Interviewer: Our target is the UPF0102 protein ENJ01_10755 from a Gammaproteobacteria bacterium, or possibly one domain of it. The site spans a helix and nearby strands and loops.

The target sequence: MEQDARGREAEDRALEFLRQQGMKLVARNFNSRYGEIDLIMQHREQGVIFVEVRYRHSHRWGSGAESVNGKKQAKLIRTALYFLQQNPRWQSMPARFDVIALGGGTQQIDWISDAFSVSAW

The starting 65-residue minibinder: EESFSHMARVVFNFLQSITKKKKPKNKKEKEKLENEFKRFLKKLGYSPETIKKMLRMFDILIELD

Structure prediction before any mutation:
């Protein structure tokens, strides 16, 4: 579908961008019964990074479109815990959640590192 | 406020310390272990809010089959 193709293209762009930042891909489209994580990346010093890729549909929404709502955050947190349970080697490493926002007619990539705490959870 | 990384590490460390014995086989055993973990966290001085979040992580990670 057009929606799926646009989403995969956004993920591909986000992945290349993160690789240029010195990160290595660990997993893509990681699924659990709790949800899915778009990209899981590794950084030598910053540990494991769980990435949500967002595609902006309209310029009208501005910078607020990068945020991740509480329901989505809960799903990301639960899925990240499942990942760590299945992959013990990352359990003792730093972990965080990042957002990559794309689109909106600018070709610009907005990278929000450490984009949310577990406060809403 | 404790980070996700810190809270998850505390939960995983606790679960590793007990998994060499037996996984809880029913809801009562799970609740007993939850109460043990809760007492442990209170002894370490974590806030009630942080304890609640760590217990949610515990519940997600300790499943009965």
């Amino acid at each position: 579908m057009e929606q799926d193709a646009r989403g995969r293209e956004a993920e591909d762009r986000a992945l290349e961008f993160l690789r240029q930042q010195g990160m290595k891909l660990v997993a893509r489209n990681f699924n659990s019964r709790y949800g899915e994580i778009d990209l899981i990346m590794q950084h030598r010093e910053q540990g494991v990074i769980f990435v949500e890729v967002r595609y902006r549909h309209s310029h009208r929404w501005g910078s607020g479109a990068e945020s991740v709502n509480g329901k989505k955050q809960a799903k990301l947190i639960r899925t990240a815990l499942y990942f760590l349970q299945q992959n013990p080697r990352w359990q003792s490493m730093p972990a965080r959640f990042d957002v990559i926002a794309l689109g909106g007619g600018t070709q610009q990539i907005d990278w929000i590192s450490d984009a949310f705490s577990v406060s809403a959870w | 406020e404790e980070s996700f990384s810190h809270m998850a590490r505390v939960v995983f460390n606790f679960l590793q310390s007990i998994t060499k014995k037996k996984k809880p086989k029913n809801k009562k055993e799970k609740e007993k272990l939850e109460n043990e973990f809760k007492r442990f966290l209170k002894k370490l001085g974590y806030s009630p809010e942080t304890i609640k979040k760590m217990l949610r992580m515990f519940d997600i990670l300790i499943e009965l089959d």

How do they meet?

Designer: Every structure and binding outcome here is a computer prediction, not a measurement. On the binder's first helix, F4 sits among hydrophobic target residues including L81, L84 and F97, with binder S5 and F12 touching the site nearby. The third helix lies along target L81, Q85 and W121. Each variant is built on the best design so far, our reference, and compared with it.

Interviewer: Would the E2L+F12V variant bind less well than the reference?

Designer: Yes, far less well, by prediction. Loop position 2 only grazes target V118 either way. F12 rests against target L84, Q85 and Q91, while valine reaches only Q91, so losing the ring is the likelier cause.

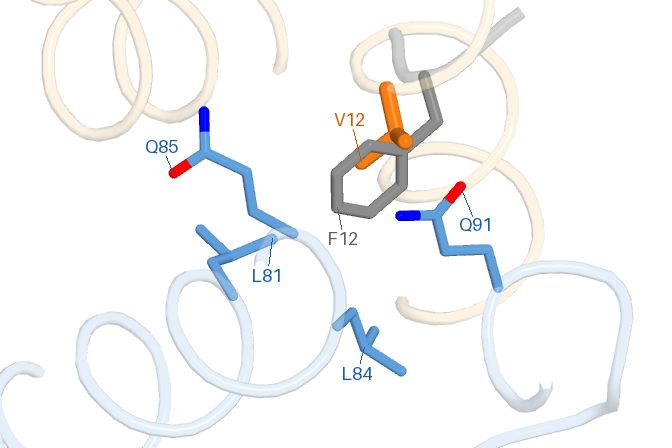
F12V beside target L81, L84, Q85 and Q91, with the old side chain gray, the new one orange and target residues blue. In every panel, a dashed line is a polar contact in that particular model; a bond that most other predictions lack is treated as absent in the text.

Interviewer: Say we introduce S5N+R56A. Gain, loss, or no real change?

Designer: A large predicted loss. Binder S5 hydrogen-bonds to the backbone of target A95, and R56, on the third helix, to that of target W121. Both bonds disappear, so either replacement could be responsible.

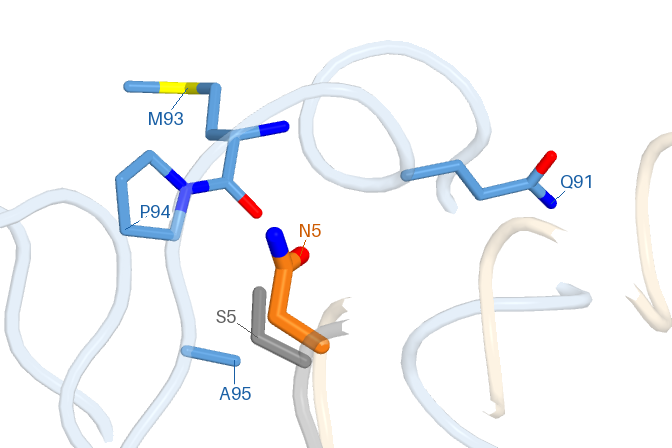
S5N beside target Q91, M93, P94 and A95.

Interviewer: After F12T+K53T, how well does it bind?

Designer: Less well, the predictions say. Threonine 12 gives up the ring's packing and just brushes target Q91. On the third helix, threonine 53 keeps target W121 but loses lysine's contacts with target V118 and S119, including a backbone hydrogen bond.

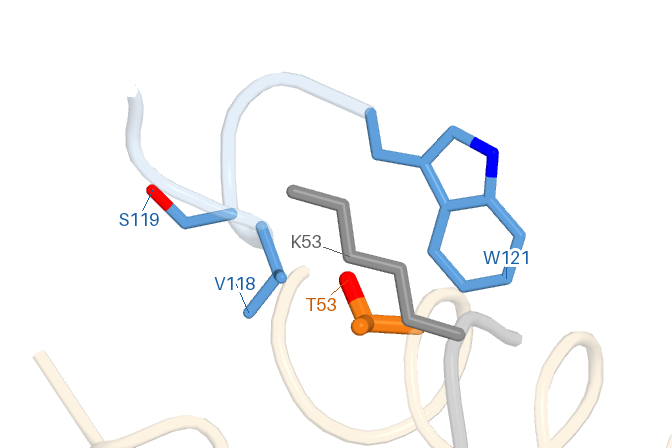
K53T beside target V118, S119 and W121.

Interviewer: What consequence does E1S+R9Q have?

Designer: Predicted binding becomes stronger, and this becomes the reference. Position 1 still only skims target S119. On the first helix, R9 hardly engages the target, whereas glutamine hydrogen-bonds to the backbone of target S92 and M93. Binder D65 also gains a bond to target Q85. These bonds may help, though neither replacement is tested alone.

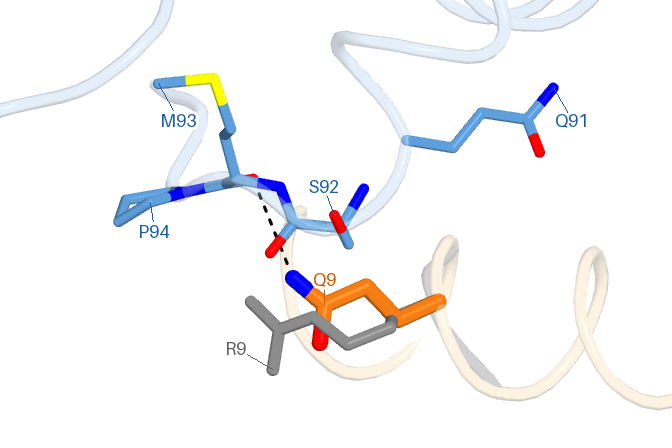
R9Q beside target Q91, S92, M93 and P94.

Interviewer: Does F12Y+E63K cost us anything?

Designer: Yes, a great deal of predicted binding. In the reference, F12 lies against target L81, L84, Q85 and Q91, while E63, on the third helix, grazes target R33 and Y34. The variant cannot be placed reliably on the target, so there are no new contacts to explain the loss.

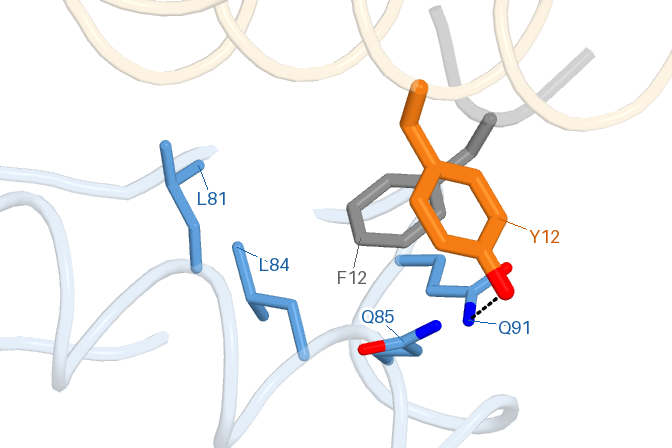
F12Y beside target L81, L84, Q85 and Q91.

Interviewer: Would M7L+Q9K tighten or loosen the grip?

Designer: Neither, as modelled, so the reference stays. On the first helix, leucine 7 touches target V118 less than methionine does. Lysine 9 trades the hydrogen bonds to target S92 and M93 for packing against them, which may compensate.

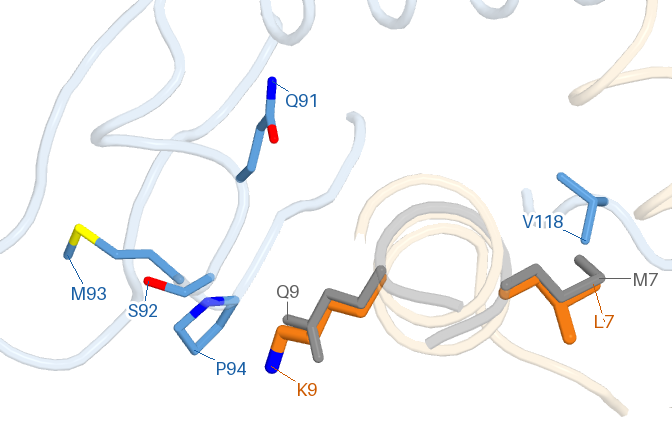
Q9K and M7L beside target S92, M93 and V118.

Interviewer: Would Q9M+R56F bind less well than the reference?

Designer: Yes, it is expected to. Methionine 9 loses the bonds to target S92 and M93 without packing there instead. Phenylalanine 56 meets target R78 and W121, but its ring cannot donate the hydrogen bond to W121's backbone. Both losses plausibly matter.

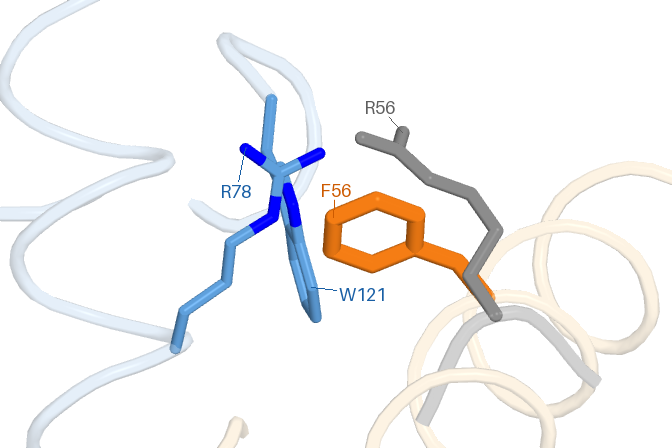
R56F beside target R78 and W121.

Interviewer: Say we put in F12Q+L61A. Gain, loss, or no real change?

Designer: Loss, and the predicted drop is large. Glutamine 12 hydrogen-bonds to target Q91 and the L81 backbone, but leaves L84. On the third helix, alanine 61 loses leucine's hold on target L81 and Q85. The new polar bonds apparently cannot make up for the hydrophobic packing.

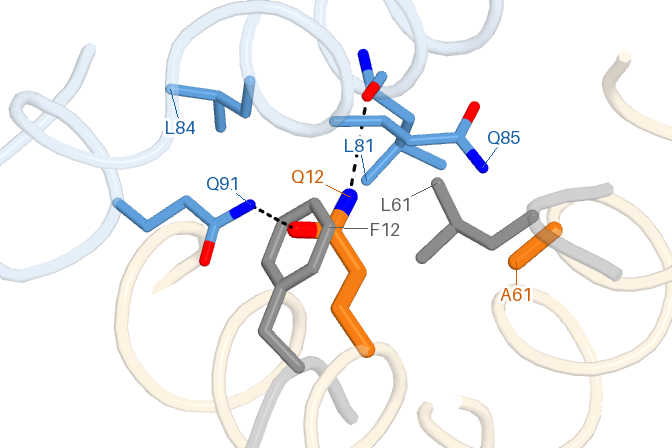
F12Q and L61A beside target L81, L84, Q85 and Q91.

Interviewer: How well does it bind after E63L+D65S?

Designer: About as well as before, by prediction, so neither is kept. Position 63 remains marginal beside target R33. The binder's last residue loses its hydrogen bond to target Q85, suggesting that bond contributes little.

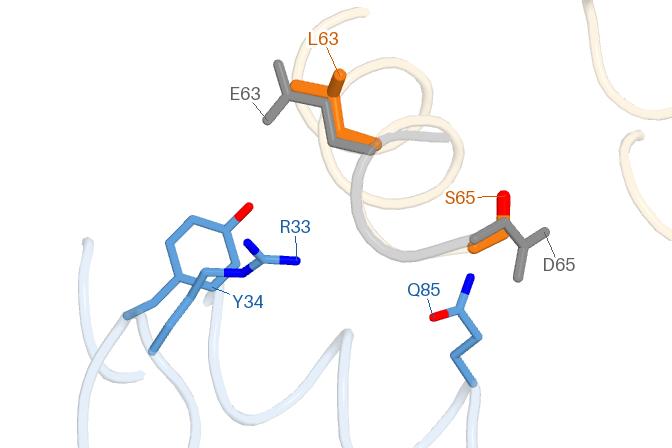
E63L and D65S beside target R33, Y34 and Q85.

Interviewer: What does R56K+L61F do to binding?

Designer: Computed binding becomes much weaker. Lysine 56 preserves arginine's contacts with target W121. Phenylalanine 61 still touches target L81, but the packing and backbone hydrogen bond to target Q85 are gone, so the larger ring probably fits poorly.

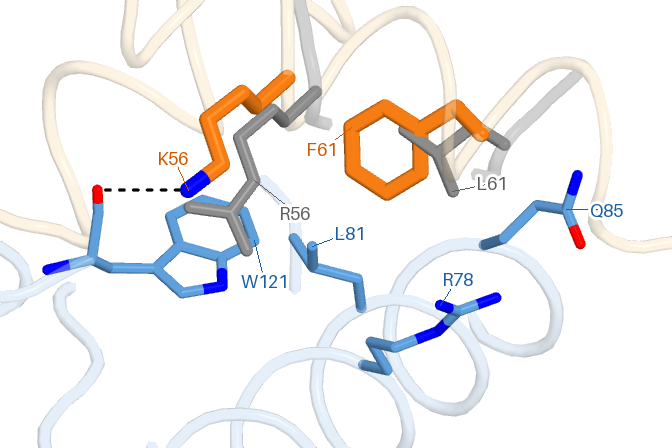
L61F and R56K beside target R78, L81, Q85 and W121.

Interviewer: Does K53V+R56K cost us anything?

Designer: No, it gains predicted binding and becomes the reference. Valine 53 gives up hydrogen bonds to the backbone of target V118 and S119, and nestles against S119 and W121. A compact nonpolar group may suit that tryptophan. Lysine 56 again keeps arginine's contacts, which further implicates L61F in the previous loss.

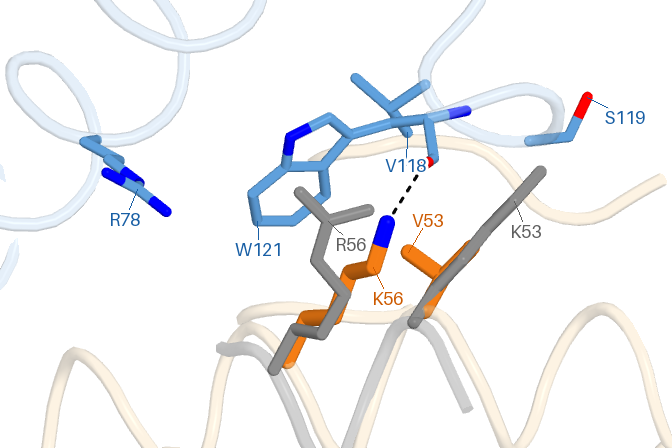
K53V and R56K beside target R78, V118, S119 and W121.

Interviewer: Would F12Y+E63V tighten or loosen the grip?

Designer: Loosen it, as modelled. Tyrosine keeps the ring's packing and adds a bond to the backbone of target L81, while position 63 loses only a faint touch on target R33. Those contacts don't explain the drop, though binder S5, Q9 and L64 also lose some packing. Both tyrosine variants fare worse, hinting that the hydroxyl is hard to accommodate.

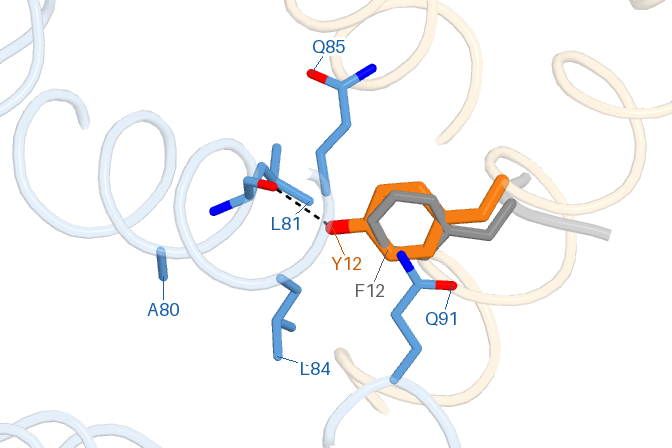
F12Y beside target A80, L81, L84, Q85 and Q91.

Interviewer: Would I60L+L64M bind less well than the reference?

Designer: No, it is predicted to bind better, and both carry forward. On the third helix, leucine 60 keeps target R78 and W121 but leaves Y34 and L81. In the binder's tail, methionine 64 keeps target Y34 and Y82 but leaves Q85. The contacts alone don't explain the gain; perhaps flexible methionine fits the tyrosines better.

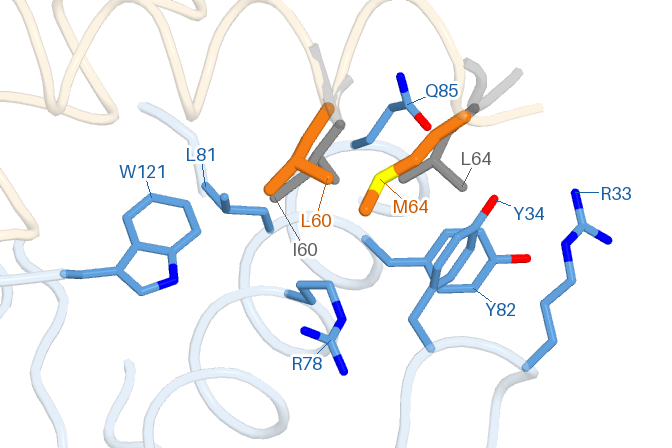
L64M and I60L beside target Y34, R78, Y82 and W121.

Interviewer: Say we make L60E+M64L. Gain, loss, or no real change?

Designer: A predicted loss. Glutamate 60 keeps leucine's partners and adds a salt bridge to target R78, while leucine 64 loses hold of the target tyrosines. That lost packing, or the cost of partly burying a charge, may outweigh the bridge.

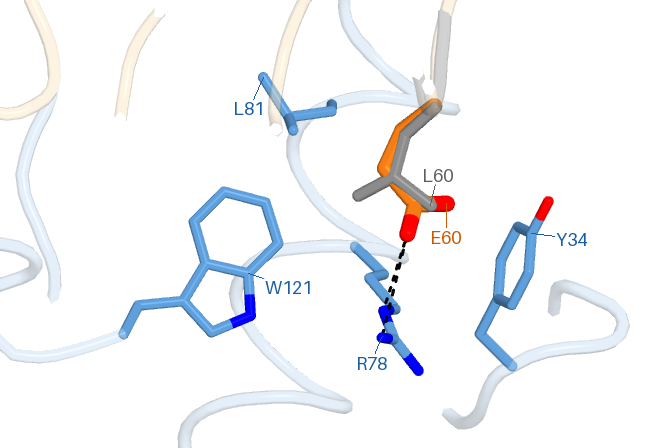
L60E beside target Y34, R78, L81 and W121.

Interviewer: After Q9K+K56R, how well does it bind?

Designer: It is expected to bind about as well, and the reference stays. Lysine 9 again swaps hydrogen bonds for packing at target S92 and M93, and arginine 56 holds target W121 as lysine does. This suggests K53V drives the earlier gain it shares with R56K.

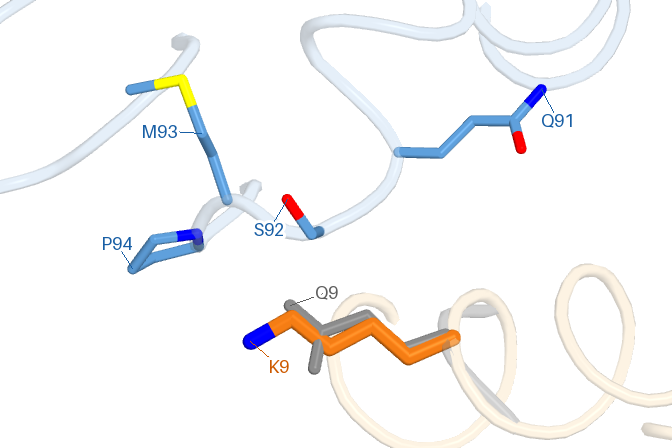
Q9K beside target Q91, S92, M93 and P94.

Interviewer: What consequence does S5M+V53F have?

Designer: Predicted binding becomes far weaker. Methionine 5 reaches target L84 but loses the bond to A95's backbone, while binder F4 and Q9 lose contacts, possibly through crowding. Phenylalanine 53 keeps target W121 and shifts from S119 to V118. Either enlargement could be at fault.

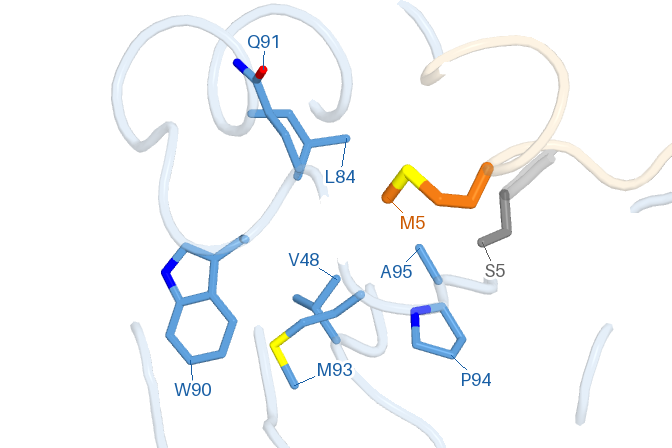
S5M beside target L84, M93, P94 and A95.

Interviewer: Which design comes out best?

Designer: The one carrying E1S+R9Q+K53V+R56K+I60L+L64M. It is predicted to bind far better than the start, with a confidently modelled interface.

Its sequence: SESFSHMAQVVFNFLQSITKKKKPKNKKEKEKLENEFKRFLKKLGYSPETIKVMLKMFDLLIEMD

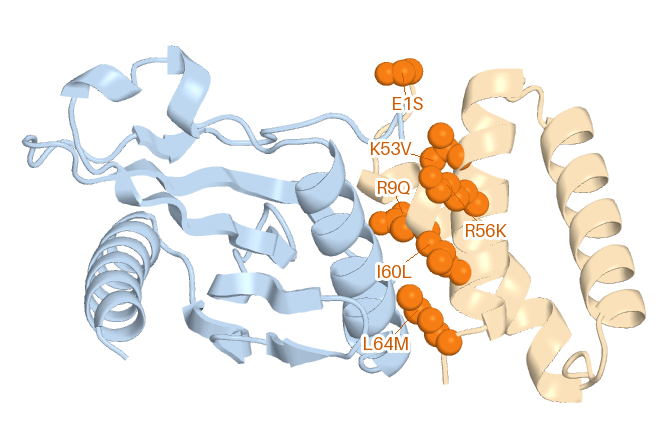
The final complex, with the target pale blue, the binder pale orange and side chains that differ from the start as orange spheres.

Interviewer: So what does this target want from a binder?

Designer: The predictions favor a hydrophobic core of binder F4, F12, M57 and L61 around target L81, although F4 and M57 are never varied. Beside it, they favor compact valine at 53 and leucine at 60 against target W121, and methionine at 64 against target Y34 and Y82.

They also favor serine at 5 for the backbone of target A95, glutamine or lysine at 9 for target S92 and M93, and lysine or arginine at 56 for the backbone of target W121. Binder positions 7 and 65 look more forgiving.

Because the replacements come in pairs, single-position lessons are inferences. Still, the predictions argue against shrinking F12 or making it polar, resizing L61, putting glutamate at 60, and giving up the hydrogen bonds from positions 5 and 56.